# Swapping residues in a nanobody against an ABM domain

The surface this nanobody covers is a hydrophobic patch where strands of the target meet its helices, bordered by a loop and by exposed glutamates and glutamines. The target is an ABM domain-containing protein from the Terrabacteria group, and the sequence used may be one domain of it. Nothing here is measured: the structures and every effect on binding are a model's predictions.

Target sequence: MNVMMVRAKVKPESASEAEAATRRMFSALNEARPVGVHYASCKLADGVTFVALVALEDPANNPLPSIPEWVAFQESLEAWRAAPPAFEQLTVVGSYGFF

Starting nanobody: QVQLVESGGGSVQAGGSLRLSCAASGTTSSLQALGWFRQAPGKEREGVAALNRASGRTYYADSVKGRFTVSLDNAKNTVYLQMNSLKPEDTALYYCAAALIFFGTGLYEGLYGYWGQGTQVTVSA

Computed backbone of the complex, before any changes:
Amino acid sequence: MNVMMVRAKVKPESASEAEAATRRMFSALNEARPVGVHYASCKLADGVTFVALVALEDPANNPLPSIPEWVAFQESLEAWRAAPPAFEQLTVVGSYGFF
Amino acid sequence: QVQLVESGGGSVQAGGSLRLSCAASGTTSSLQALGWFRQAPGKEREGVAALNRASGRTYYADSVKGRFTVSLDNAKNTVYLQMNSLKPEDTALYYCAAALIFFGTGLYEGLYGYWGQGTQVTVSA
């Protein structure tokens, strides 16, 4: 399973918009229930830094591009960011309740 | 599994052109980010060009805008980098890279989980 961590700091003036877009994206994901997607997004206490994990069980089947709210979210990231986002490829060494 | 094989590197004089190719094989249907990176001696690897497969949109480092063009031939699963007006500063090992998910500009090294072995481009003054 390919797991990617995303860490993104947004401009303070964009924080409310970024969180609202994140909530719309997750509402759409929870309704569509795409097969084989694991996705969580959390905000740090500073109110402006988001950390997400996203993974696809089958690398040959990526349903995210067919979800409009996800497409809109990732296209908006450049306008919100205060700094270049960090991306890390992760190896799962253990999982409980997530993967 | 995804395998990426670059070709088309070589030596050229300043002002010249080269076209790099990257043949992708394996389970390629879900790849959404396709990119070119380069590493000059003593420097960090940097993003050069990226293509969002779903939208067709392309992104470029400022240093190559107007000179380089990334494109995709879906039928051949081959990504191209057309490099025009080459400068000595473009001398580097060029890598093709791919990822399942496109984010932002696609010019971030950590986004990519699949990499080729690289092809050398040398531009003489």
């Amino acid at each position: 399973m390919n797991v990617m961590m995303v860490r993104a700091k947004v401009k303070p003036e964009s924080a409310s918009e970024a969180e609202a877009a994140t909530r719309r994206m997750f509402s759409a994901l929870n309704e569509a229930r795409p097969v084989g997607v694991h996705y969580a997004s959390c905000k740090l206490a500073d109110g402006v830094t988001f950390v997400a994990l996203v993974a696809l069980e089958d690398p040959a089947n990526n349903p995210l591009p067919s979800i409009p709210e996800w497409v809109a979210f990732q296209e908006s990231l450049e306008a919100w960011r205060a700094a270049p986002p960090a991306f890390e490829q992760l190896t799962v060494v253990g999982s409980y309740g997530f993967f | 599994q995804v395998q990426l094989v670059e070709s088309g590197g070589g030596s050229v004089q300043a002002g010249g052109s080269l076209r790099l190719s990257c043949a992708a094989s394996g389970t390629t249907s879900s790849l959404q980010a396709l990119g070119w990176f380069r590493q000059a001696p003593g420097k960090e690897r940097e993003g050069v060009a990226a293509l969002n497969r779903a939208s067709g949109r392309t992104y470029y480092a400022d240093s190559v805008k107007g000179r380089f063009t990334v494109s995709l031939d879906n039928a051949k699963n081959t990504v191209y980098l057309q490099m025009n007006s080459l400068k000595p500063e473009d001398t580097a090992l060029y890598y093709c890279a791919a990822a399942l998910i496109f984010f932002g500009t696609g010019l971030y090294e950590g986004l990519y989980g699949y990499w080729g072995q690289g092809t050398q481009v040398t531009v003489s003054a």

Numbering is sequential along each chain, with no antibody scheme. CDR3 supplies most of the starting interface. Its Leu100, Ile101, Phe103, Tyr108 and Leu111 lie across target residues that include Met4, Val54, Leu56, Trp70 and Phe87, while CDR1 and CDR2 meet the target around Ala60 and Pro65. Each variant makes one swap in the baseline, the best design so far, and is compared with it.

## Y108S

Y108S, in CDR3, gives a large predicted loss. The tyrosine hydrogen-bonds to target Glu78 and lays its ring against Pro84, Pro85 and Phe87. With serine, the nanobody cannot be placed reliably. Serine keeps a hydroxyl, but is probably too short to reach the glutamate or replace the ring's packing.

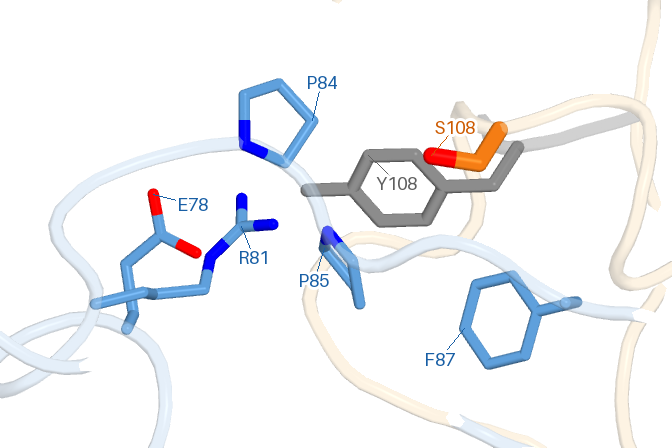
Y108S beside target Glu78, Pro84, Pro85 and Phe87, with the old side chain gray, the new one orange and target residues blue. These views use one predicted model apiece and draw its polar contacts as dashes; a bond that most other predictions lack is treated as absent in the text.

## A54W

A54W, in CDR2, leaves predicted affinity about level, and the baseline stands. Alanine and tryptophan both rest on target Pro65. The indole finds no further partner, which suggests an open edge with room to spare.

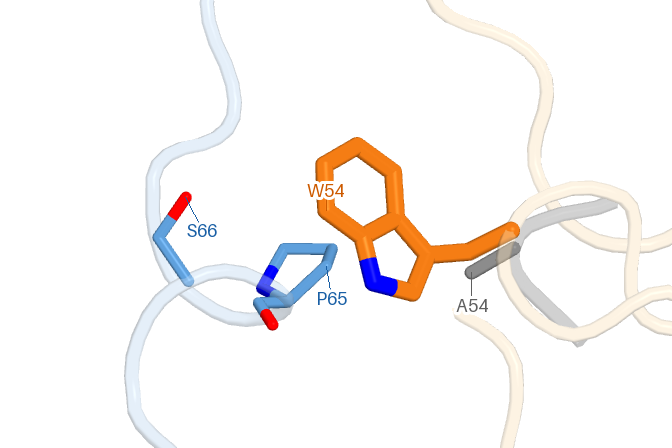
A54W beside target Pro65 and Ser66.

## F103A

The CDR3 swap F103A is predicted to destabilize the complex. The phenyl ring spans target strand residues Met4, Val6, Val54 and Phe87 and helical Trp70 and Gln74. Alanine reaches only Phe87, presumably leaving a hydrophobic hollow unfilled.

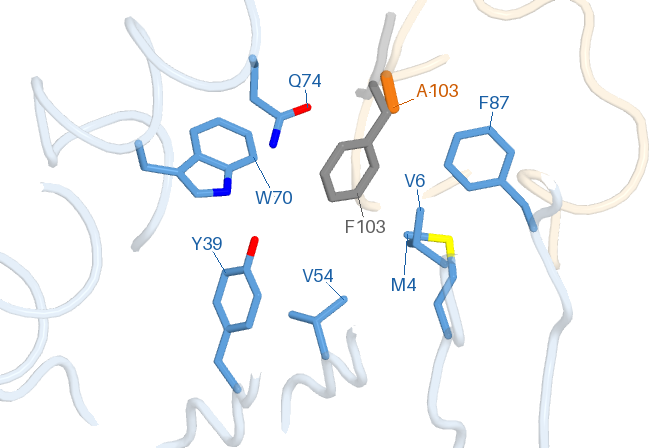
F103A among target Met4, Val6, Val54, Trp70, Gln74 and Phe87.

## F103S

For F103S, the predicted effect is negative. Serine touches target Phe87 and forms a hydrogen bond to Gln74, but gives up the rest of the ring's packing. That polar contact seems a poor trade in such greasy surroundings.

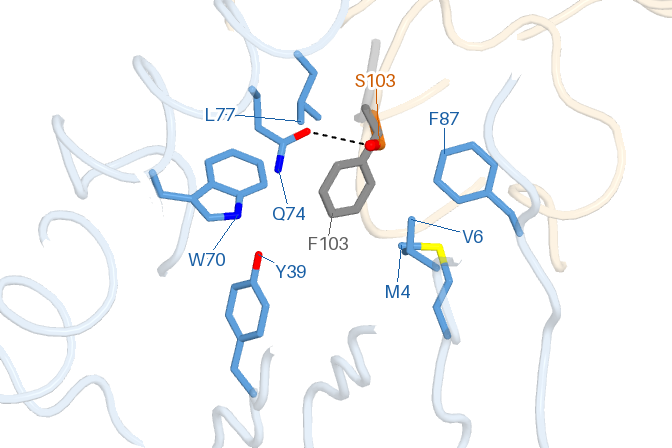
F103S among target Met4, Val6, Trp70, Gln74 and Phe87.

## N52H

With N52H in CDR2, predicted affinity falls. The asparagine only grazes target Gln74, and the histidine, in a shifted pose, only grazes Asn62. Binder Ser30 leaves target Ala60, and binder Leu100 loses its packing with target Pro59 and its backbone hydrogen bond to Asn62. The cost probably lies in this displacement of the other loops.

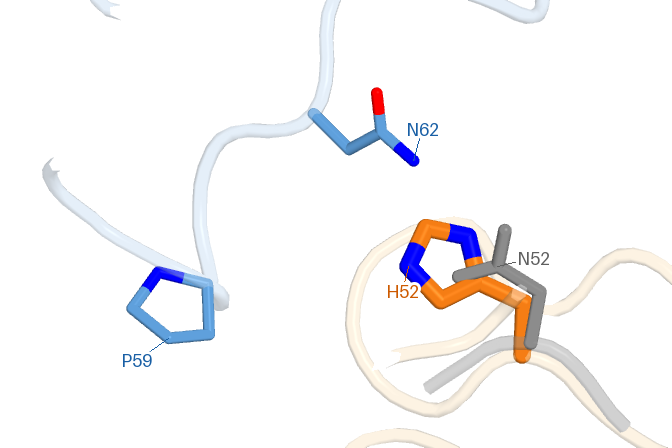
N52H near target Pro59 and Asn62, with the old binder laid onto the new pose.

## L111W

L111W, in CDR3, is far inferior by the score. Leucine fits against target Met4 and Phe87 while its backbone hydrogen-bonds to Gln89. The variant has no dependable pose to inspect, but the indole may simply be too bulky for a place where the main chain runs so close to the target.

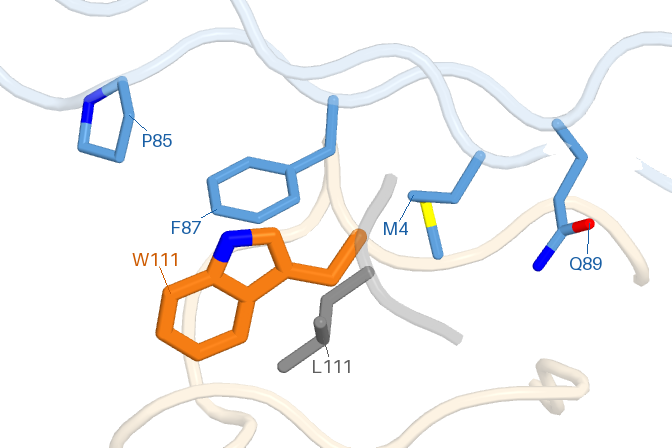
L111W beside target Met4, Phe87 and Gln89.

## A54F

The predicted effect of A54F is about neutral, so alanine stays. The phenyl ring contacts target Pro65, just as the methyl group does. As with tryptophan, extra aromatic surface at this CDR2 position appears to find little to bury.

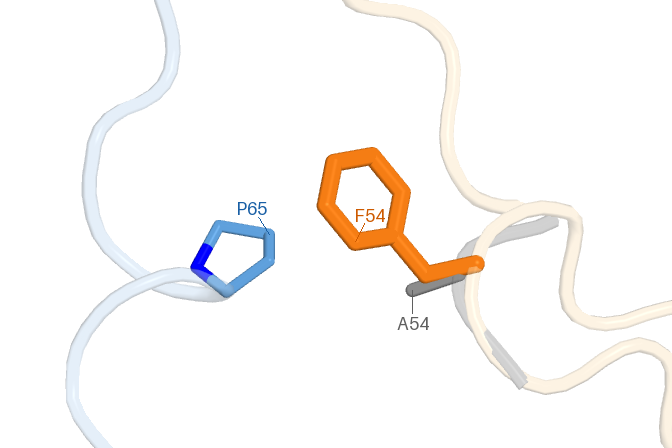
A54F beside target Pro65.

## Y108L

Predicted affinity falls steeply with Y108L. Tyrosine engages target Glu78, Pro84, Pro85 and Phe87, whereas the leucine variant's placement is too uncertain to assign contacts. Since neither a small hydroxyl nor an aliphatic side chain substitutes, the site likely favors a flat ring with a polar tip.

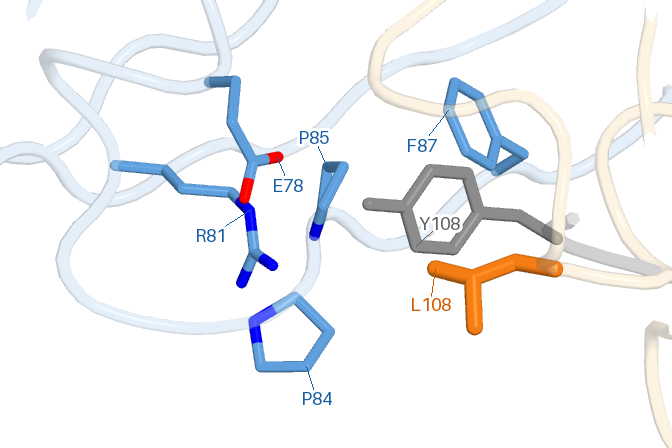
Y108L beside target Glu78, Pro84, Pro85 and Phe87.

## G113Y

G113Y, in CDR3, brings a predicted gain and becomes the baseline. Glycine scarcely reaches target Gln89, while tyrosine lies against both Gln89 and Asn2. Over in the CDR2 region, binder Asn52, Ser55 and Tyr59 also acquire hydrogen bonds to target Glu75. The ring plausibly extends the covered surface and settles the nanobody, though the local and distant effects cannot be separated.

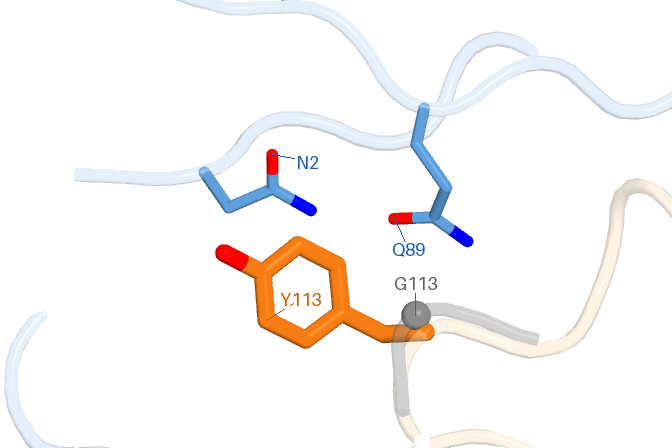
G113Y beside target Asn2 and Gln89.

## L100R

L100R, in CDR3, is about equal by the score and is not kept. Arginine preserves leucine's packing with target Leu56 and Pro59 and the backbone bond to Asn62, and adds hydrogen bonds to the main chain of Leu56 and Asp58. Its aliphatic stem apparently stands in for leucine. Elsewhere, gains and losses may cancel: binder Ser29, Ser30 and Ala54 pick up contacts, while Thr27, Asn52 and Ser55 give some up.

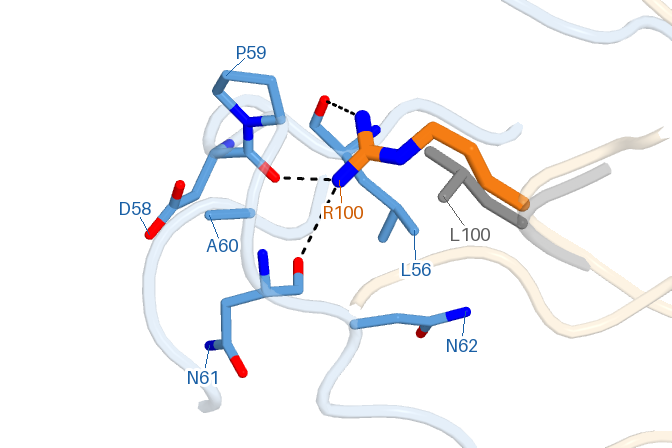
L100R beside target Leu56, Asp58, Pro59 and Asn62.

## S30N

The CDR1 swap S30N produces a predicted loss. In the current baseline, serine sits against target Ala60 and hydrogen-bonds to the backbone of Pro59, Ala60 and Asn61. Asparagine holds only Ala60, suggesting that the longer side chain fits this loop poorly. Binder Thr27 also leaves target Ala60, and binder Asn52 and Ser55 release target Glu75.

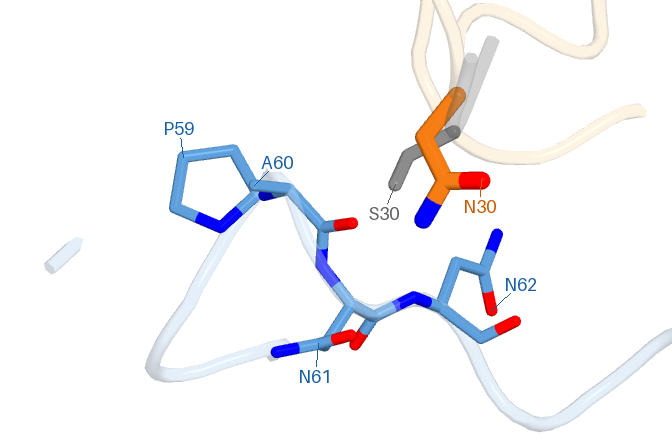
S30N beside target Pro59, Ala60 and Asn61.

## S30R

S30R is predicted to destabilize the complex severely. Arginine still touches target Ala60 but makes none of serine's hydrogen bonds to the loop. Binder Thr27, Asn52 and Ser55 lose the same contacts as in S30N, and a new backbone bond from binder Gly104 to target Gln74 does not compensate. Space at position 30 looks tight.

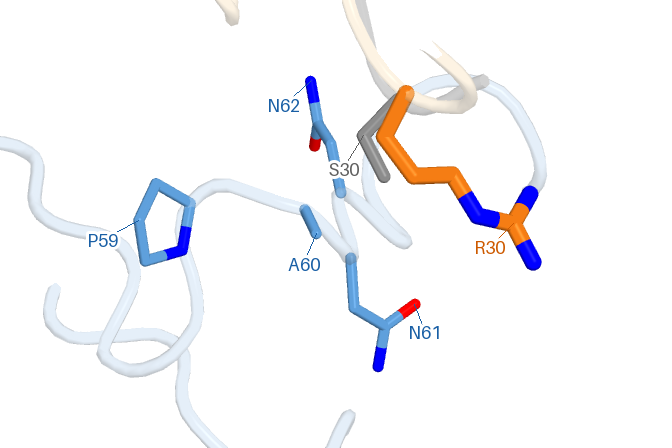
S30R beside the target loop from Pro59 to Asn62.

## F103I

F103I has a strongly negative predicted effect. In this baseline the ring contacts target Met4, Val6, Gln74 and Phe87, of which isoleucine keeps only Phe87. The bonds from binder Asn52, Ser55 and Tyr59 to target Glu75 vanish too, although binder Tyr108 gains contact with target Pro84. Hydrophobicity alone seems insufficient without the ring's reach and shape.

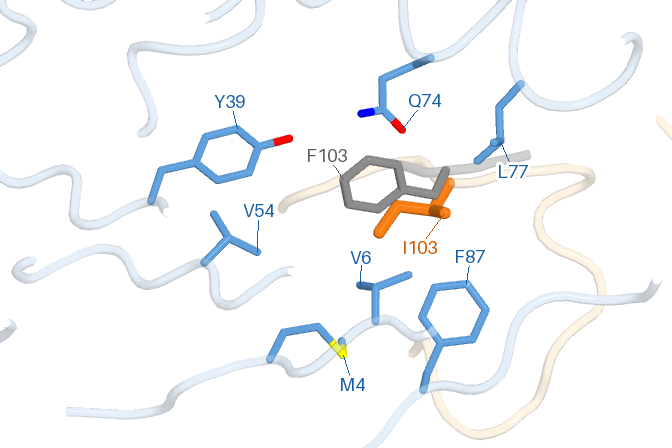
F103I among target Met4, Val6, Gln74 and Phe87.

## R57Y

R57Y, in CDR2, is inferior by the score. Arginine forms a salt bridge with target Glu75, which tyrosine merely brushes. Binder Asn52 and Ser55 lose their bonds to that glutamate, and binder Thr27 leaves target Ala60. L100R sheds those same contacts with little predicted cost, so the missing charge pair is the likelier cause.

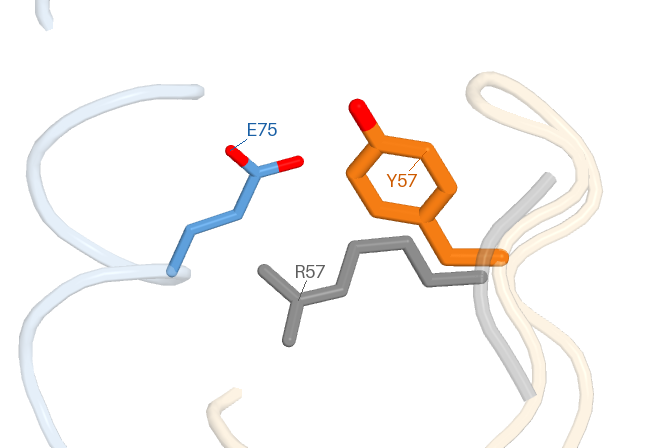
R57Y beside target Glu75.

## S30G

With S30G, predicted affinity rises, and the swap joins G113Y in the baseline. Serine's contacts with target Pro59, Ala60 and Asn61 give way to a hydrogen bond from the glycine backbone to Asn62. Binder Ser29 now bonds to the backbone of target Ala60, while binder Thr27 loses touch with it. Glycine's small size and flexibility may let CDR1 settle more comfortably, consistent with the losses for larger residues.

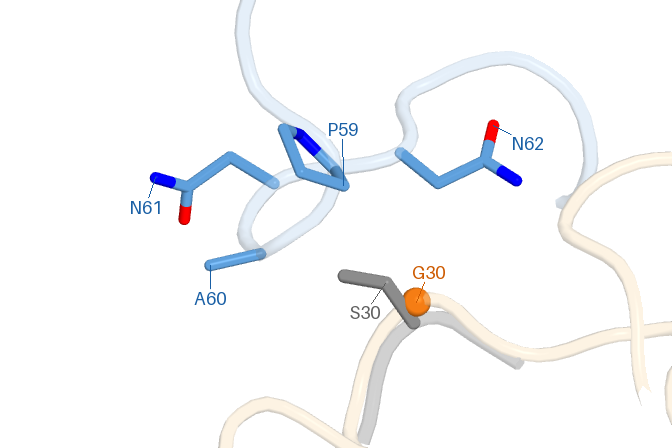
S30G beside target Pro59, Ala60, Asn61 and Asn62.

## G110S

G110S, in CDR3, makes no clear predicted difference, and glycine is retained. Its backbone bond to target Gln89 is replaced by serine's packing and hydrogen bond at Phe87. Binder Ala54 gains contact with target Pro65, but binder Gly30 and Leu111 lose their backbone bonds and Tyr113 leaves target Asn2. The exchange appears roughly even.

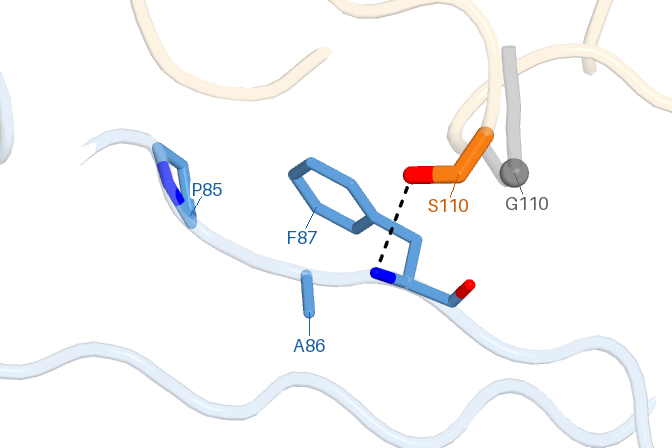
G110S beside target Pro85, Ala86 and Phe87.

## The resulting design

The best design carries S30G and G113Y. It is far superior to the start by the score, with moderate confidence in its predicted interface.

Final nanobody: QVQLVESGGGSVQAGGSLRLSCAASGTTSGLQALGWFRQAPGKEREGVAALNRASGRTYYADSVKGRFTVSLDNAKNTVYLQMNSLKPEDTALYYCAAALIFFGTGLYEGLYYYWGQGTQVTVSA

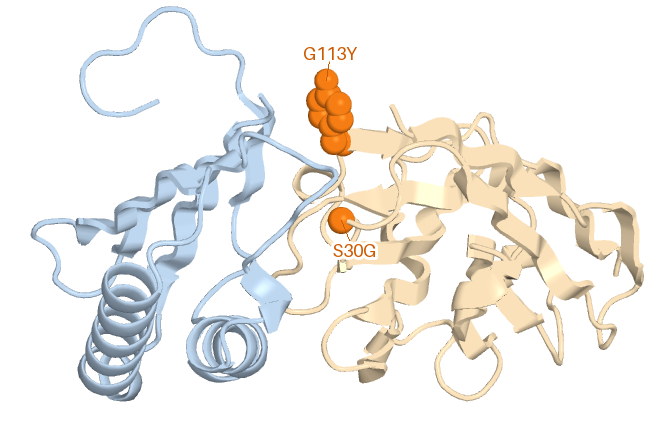
The whole final complex, with the target pale blue, the binder pale orange and the S30G and G113Y changes as orange spheres.

## What this target wants from a binder

The predictions favor a CDR3 that covers the hydrophobic patch with closely fitting side chains. On the binder, that means phenylalanine at 103 to reach target Met4 and Val6, leucine at 111 against target Met4 and Phe87, and tyrosine at 108, which in the final model packs beside target Pro84 and Pro85 and bonds to Glu78 and Arg81. Binder Ile101 shares this patch but is untested, and position 100 accepts leucine or arginine.

Around that core, the predictions favor tyrosine at binder position 113 against target Asn2 and Gln89, glycine at 30 beside the target loop, and arginine at 57 with polar neighbors facing target Glu75, although the final model shows that arginine only packing there. Aromatics at binder position 54 and serine at 110 offer no predicted advantage. The swaps to avoid, by these predictions, are those that remove the ring at 103 or 108, enlarge 30, 52 or 111, or drop the charge at 57.